Student: Which surface of the target, an anti-sigma factor antagonist, does this 65-residue minibinder cover?

The target is: MLLPQLTVYRHDRRNRALITLSGEIDLDSAPLLCASLERCLRDGIHTIDVDLTSVRFCDCSGLNVFLRAAQQTTVAGGAVRLHHPPPVLARLLDLTGCGFLLLGPPSGPLPSPPGDAPAAPAPAAPHGSVPSASVLSGDVR

The starting binder is: MSEEDEKEDENIVEFLEFLKKLPGGGLHSEAGRPAARLLLEAMIKKDPEKREFYEKIFDRVFSEQ

Predicted starting complex, target first:
Amino acid sequence: MLLPQLTVYRHDRRNRALITLSGEIDLDSAPLLCASLERCLRDGIHTIDVDLTSVRFCDCSGLNVFLRAAQQTTVAGGAVRLHHPPPVLARLLDLTGCGFLLLGPPSGPLPSPPGDAPAAPAPAAPHGSVPSASVLSGDVR
Amino acid sequence: MSEEDEKEDENIVEFLEFLKKLPGGGLHSEAGRPAARLLLEAMIKKDPEKREFYEKIFDRVFSEQ
Repeated sequence: MLLPQLTVYRHDRRNRALITLSGEIDLDSAPLLCASLERCLRDGIHTIDVDLTSVRFCDCSGLNVFLRAAQQTTVAGGAVRLHHPPPVLARLLDLTGCGFLLLGPPSGPLPSPPGDAPAAPAPAAPHGSVPSASVLSGDVR
Repeated sequence: MSEEDEKEDENIVEFLEFLKKLPGGGLHSEAGRPAARLLLEAMIKKDPEKREFYEKIFDRVFSEQ
């Protein structure tokens, strides 16, 4: 029962997008993630926060998508930040030295004031999110 | 051999080659090996039938350098 494998939800705040992901990022779902991040860039948003709290798995397909997005946003003067990565991913980024490039500040919430609001999104789980993702292909069986 | 396997091989190679090229030798035996091992084990745990497939890719990428 892997449908949908990945759910993508986007909130824009000022010149930043928060991408909330749920599920698993692998060969089958990585294109959806890629399209979602590319859409942010096309919309002129170059600072992207990715919430991985509900992501259970991410393989090389997903990592490549994040790295490409990070390169593109860096060229544009922004960044991609991953928040609450699954333990394996967090360890991988730490061991490779990529953590400071892709992980958000240690506080998780955005204490940095680029968004100016020290009141970060509540760490409590957001319940009742409506998955009306802009990339949904309708009901998929 | 399948198209999905070929694409997965491509994605794995792309990421591992990126890890090999990190400045400061992020993929040399000290840091890169444990990182690669963690990723390999996670992928195998997700799909144990592909252990040999994944191990051959990792060996190909890391054994050459």

Tutor: It covers a largely hydrophobic, helical patch that includes the target's C60, L63, L67, L92 and L95, along with polar and charged residues such as E24, N64, R68 and R91. Two binder helices supply most of the contacts. Every structure and change in binding we discuss is computed, not measured.

Student: True or false: with the mutation K46L, the binder holds the target less well than the starting design.

Tutor: True, predicted binding is weaker. In the binder's second helix, K46 forms a salt bridge with target E24 and rests against F57. Leucine cannot pair with that acid, which may be why the variant has no reliable pose.

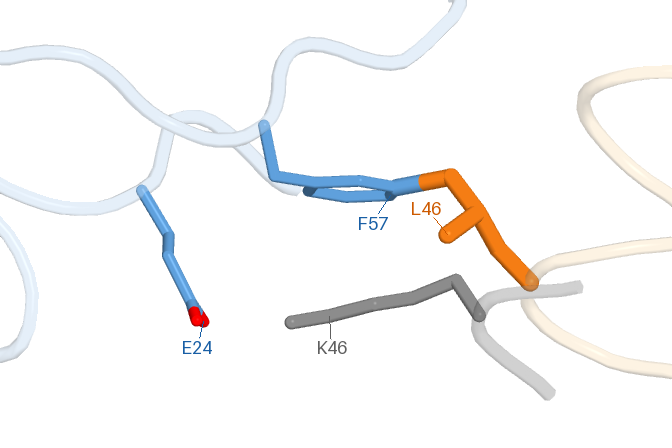
K46L beside target E24 and F57, with the old side chain gray, the new one orange and target residues blue. Throughout, dashed lines are the polar contacts of just the one model drawn; only those that persist from model to model count as bonds in the text.

Student: Give me a call on I12F: keep, cut, or indifferent?

Tutor: Cut; modelled binding worsens. I12, in the binder's first helix, sits against target C60. With phenylalanine the binder's placement is uncertain, so the ring may be too bulky.

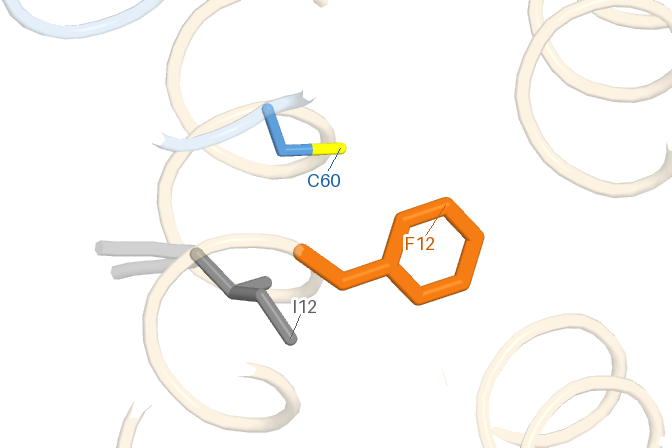
I12F beside target C60.

Student: I'm curious whether L38A leaves the target bound more firmly.

Tutor: No, less firmly, by prediction. L38 in the binder's second helix leans on target R91. Alanine probably cannot reach that far, and no dependable pose emerges.

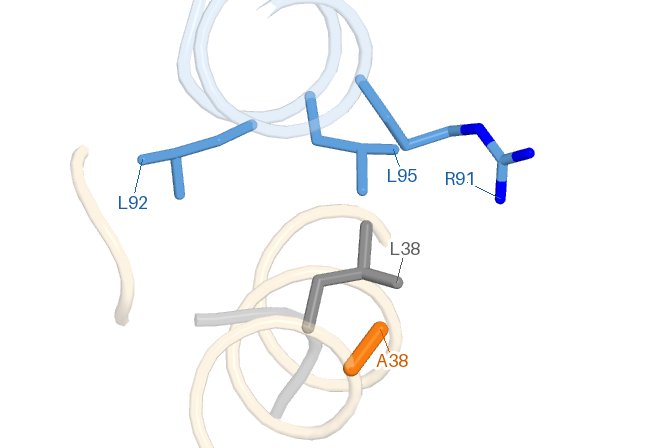
L38A laid onto the earlier design's pose, with target R91, L92 and L95.

Student: True or false: P34E binds less well than the starting design.

Tutor: False; it is predicted to bind far better, and becomes the best design so far. In the binder's second helix, P34 only grazes target L95, whereas glutamate packs against it, though binder A42 loses its contact with target V88. Longer reach and a negative charge near target R91 may both help.

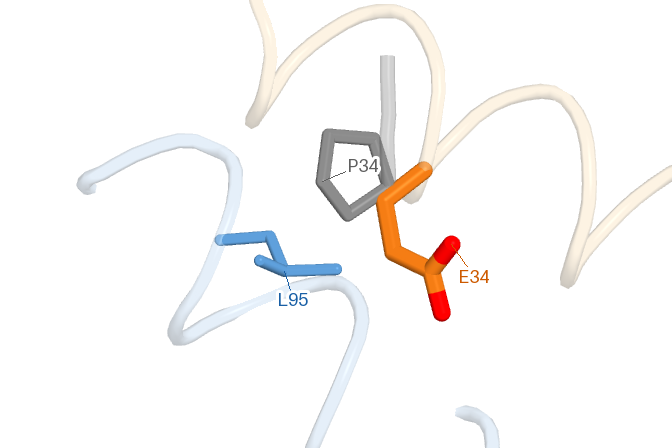
P34E beside target L95.

Student: Keep, cut, or indifferent on adding N11Q?

Tutor: Keep; predicted binding improves, so it joins P34E. This first-helix position retains its packing against target S61 and a backbone hydrogen bond with N64, and adds another hydrogen bond to N64. Glutamine's extra carbon plausibly brings the amide within reach.

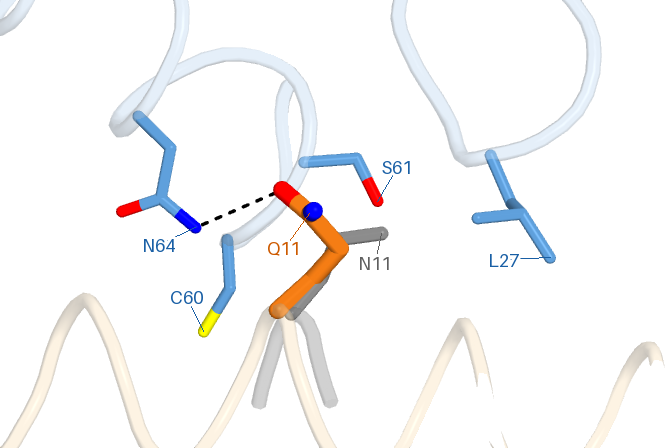
N11Q with target L27, C60, S61 and N64.

Student: Does L38W hold the target more firmly than the best design so far?

Tutor: No, far less firmly in the model. Leucine's contact with target R91 gives way to an uncertain pose. Since alanine also falls short, the site seems to suit a medium-sized side chain.

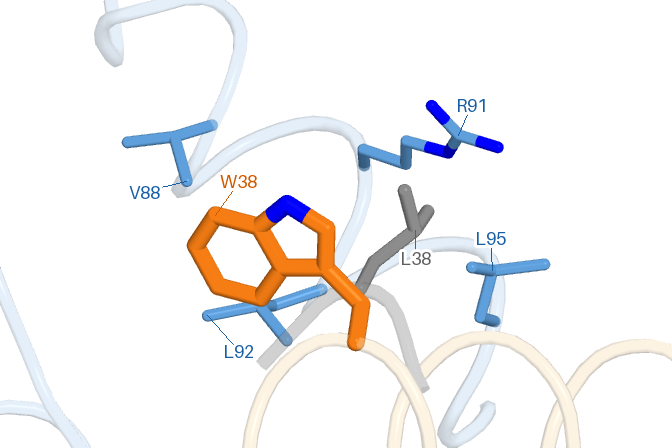
L38W with target V88, R91, L92 and L95.

Student: True or false: K46E weakens binding.

Tutor: True, and the predicted loss is large. An acid replaces the lysine that pairs with target E24 and touches F57, and the binder cannot be placed reliably. Together with K46L, this suggests the positive charge matters.

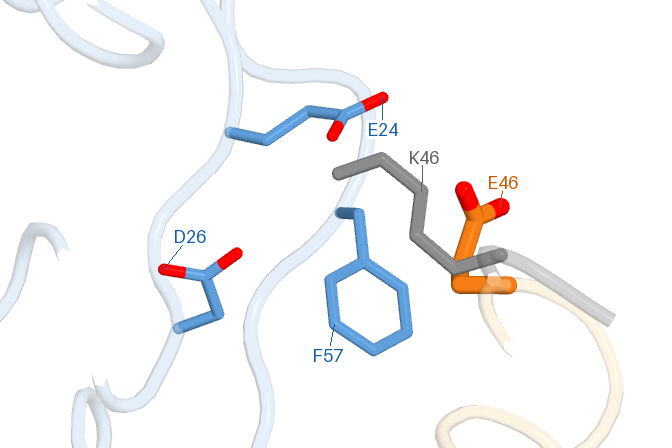
K46E with target E24, D26 and F57.

Student: What's your call on E34Q?

Tutor: Cut; computed binding is far worse. Glutamine still touches target L95, but lacks the salt bridge to R91 that glutamate makes in this comparison. The pose also shifts: among other changes, binder K7 trades target L27 for a salt bridge with D28, and binder Q11 leaves target S61. Charge probably matters, although the R91 bridge does not appear in every model with glutamate.

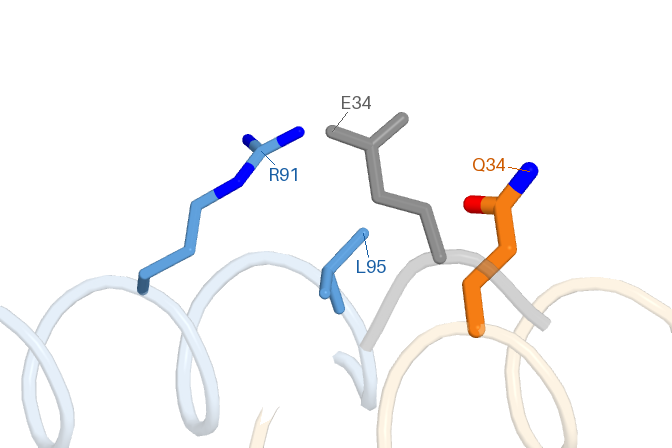
E34Q with target R91 and L95.

Student: I'd appreciate your insight on whether E14Y gives a firmer hold.

Tutor: No, a far weaker one is expected. E14, in the binder's first helix, lies against target N64 and forms a salt bridge with R68. Tyrosine keeps only the N64 contact. Binder A42 regains target V88, but that apparently cannot offset the lost charge.

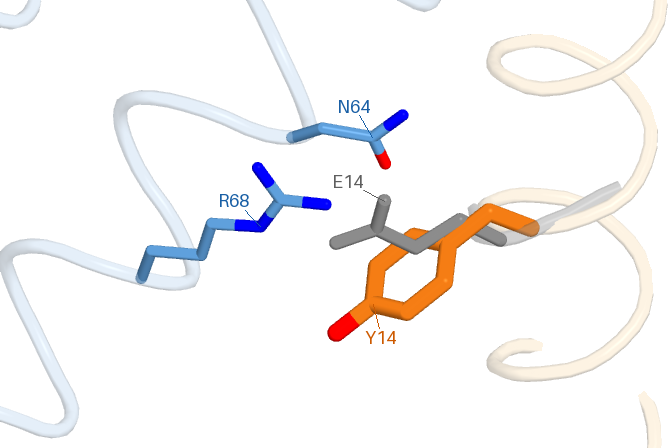
E14Y with target N64 and R68.

Student: True or false: F15L binds less well than the best design so far.

Tutor: True, far less well, by prediction. From the binder's first helix, F15 nestles against target C60, L63 and L67, with a backbone hydrogen bond to N64. Leucine yields no trustworthy pose. It is hydrophobic too, but probably cannot fill the space the ring occupies.

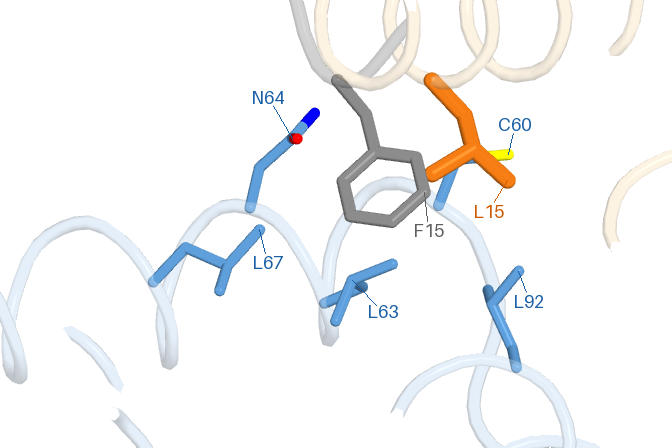
F15L with target C60, L63, N64, L67 and L92.

Student: Keep, cut, or indifferent on E14N?

Tutor: Cut; predicted binding falls sharply. Glutamate's contacts with target N64 and R68 give way to an unresolved pose. As with tyrosine, the missing negative charge is a likely cause.

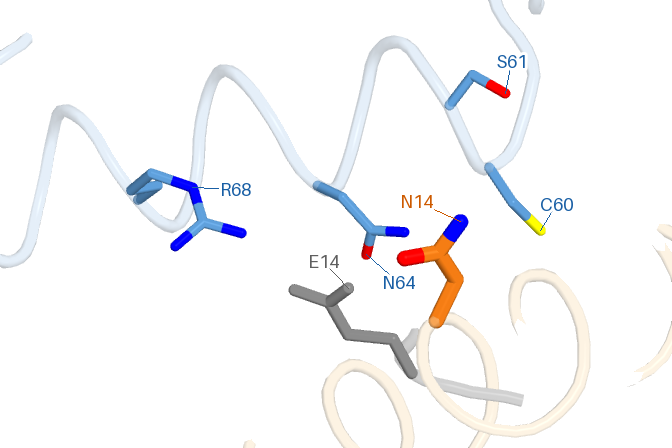
E14N laid onto the earlier design's pose, with target C60, S61, N64 and R68.

Student: Does L19G leave the target bound more firmly?

Tutor: No, less firmly in the model. L19, in the binder's first helix, rests on target T96, while glycine makes no lasting contact, though binder A35 picks up target L92. Glycine may cost both packing and helix stability.

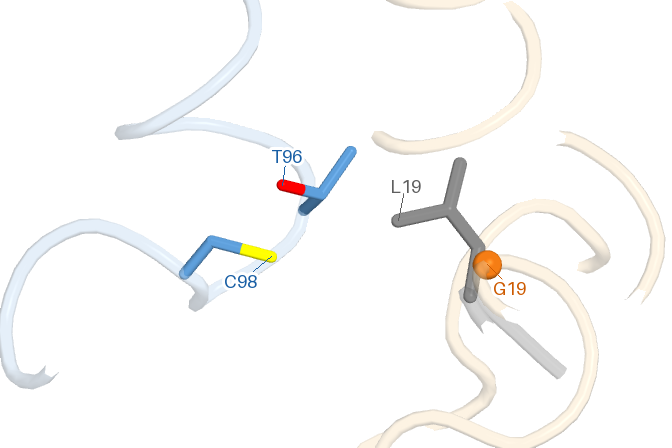
L19G with target T96 and C98.

Student: True or false: with L39M, the binder no longer binds as well.

Tutor: False; predicted binding improves, and it is carried forward with P34E and N11Q. In the binder's second helix, leucine contacts target C60 and L92, whereas methionine contacts D59 and C60. Binder M43 also gains those two partners, and binder E8 gains target L27. Meanwhile binder I12, F15 and L19 lose packing against target C60, L67 and T96, respectively. Methionine's flexibility may let the interface settle differently, but no single contact explains the gain.

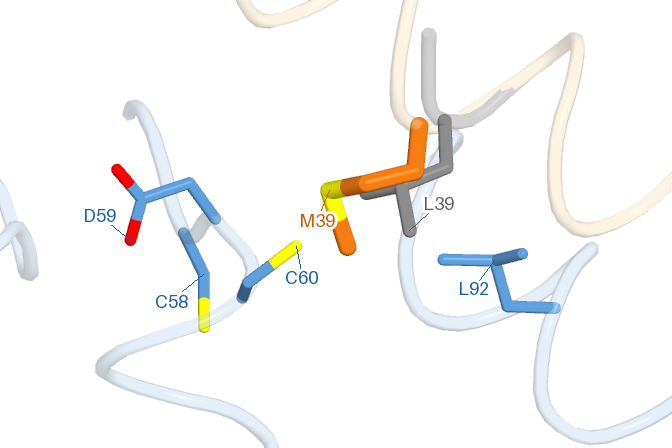
L39M with target C58, D59, C60 and L92.

Student: Give me a call on A35I.

Tutor: Cut; modelled binding is far worse. A35, in the binder's second helix, only brushes target L92, L95 and T96, while isoleucine packs against both leucines. Target C60 regains binder I12 but loses binder M43. The contacts alone don't explain so large a drop; perhaps the bulk keeps the helix from seating well.

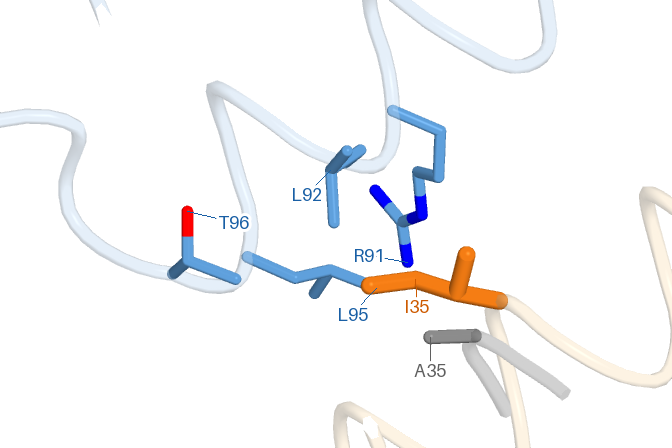
A35I with target R91, L92, L95 and T96.

Student: I'm curious whether L19I tightens the hold.

Tutor: No, it is predicted to be about as firm, so leucine stays. In the best design so far, L19 only skims target T96, and isoleucine does likewise. Given the glycine result, a substantial hydrophobic side chain may matter more than its exact shape.

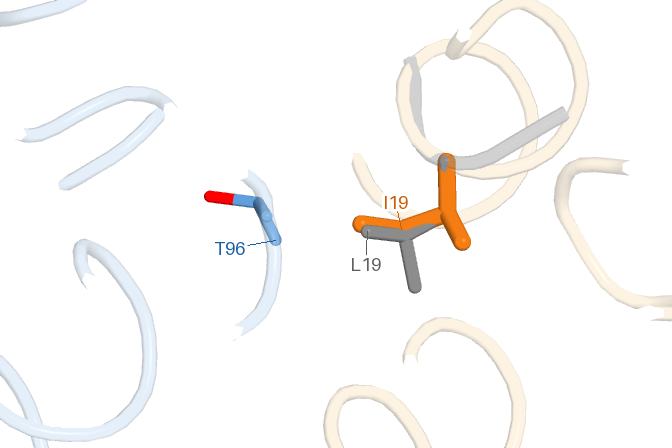
L19I beside target T96.

Student: True or false: Q11V weakens binding.

Tutor: True, by a wide predicted margin. Valine keeps the packing against target S61 and adds C60, but the hydrogen bonding to N64 disappears. Extra hydrophobic contact seems a poor substitute for it.

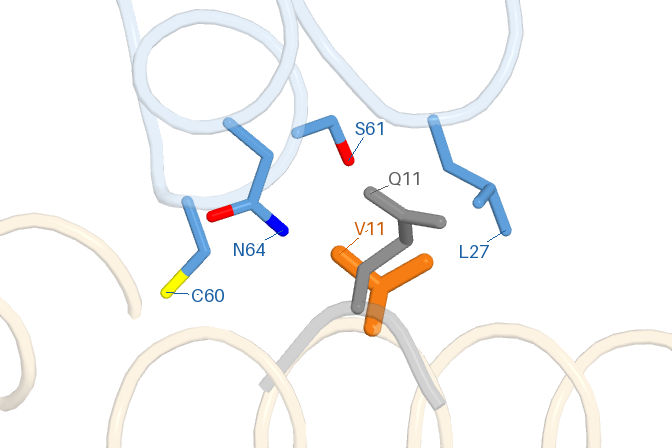
Q11V with target L27, C60, S61 and N64.

Student: Keep, cut, or indifferent on E14D?

Tutor: Indifferent; computed binding is about flat, so glutamate stays. The shorter aspartate hardly reaches target N64 and loses the salt bridge with R68. Since neutral tyrosine and asparagine fare far worse, negative charge near R68 may count for more than the direct bridge.

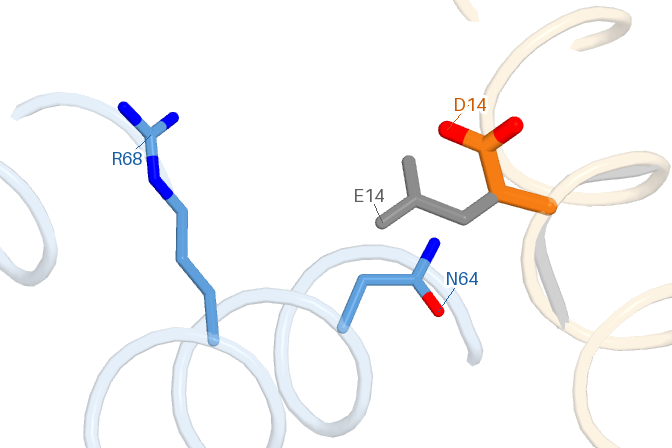
E14D with target N64 and R68.

Student: Which design comes out best overall?

Tutor: The one carrying P34E, N11Q and L39M. It is predicted to bind far better than the starting design, with a confidently modelled interface.

Its sequence is: MSEEDEKEDEQIVEFLEFLKKLPGGGLHSEAGREAARLMLEAMIKKDPEKREFYEKIFDRVFSEQ

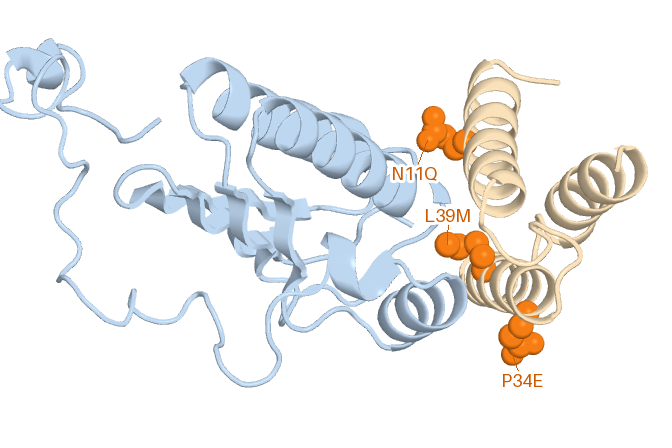
The whole final complex, with the target pale blue, the binder pale orange and the side chains that differ from the start as orange spheres.

Student: So what does this target want from a binder?

Tutor: On the binder's first helix, the predictions favor phenylalanine at 15 against target C60 and L63, glutamine at 11 hydrogen bonding to target N64, and an acid at 14 near target R68. Leucine or isoleucine serves at 19.

On the second helix, they favor glutamate at 34 near target L95 and R91, a small residue at 35, leucine at 38 against target R91, methionine at 39 against target D59 and C60, and lysine at 46 paired with target E24.

They disfavor added bulk at binder positions 12, 35 and 38, smaller side chains at 15 and 38, glycine at 19, valine at 11, and losing the charge at 14, 34 or 46.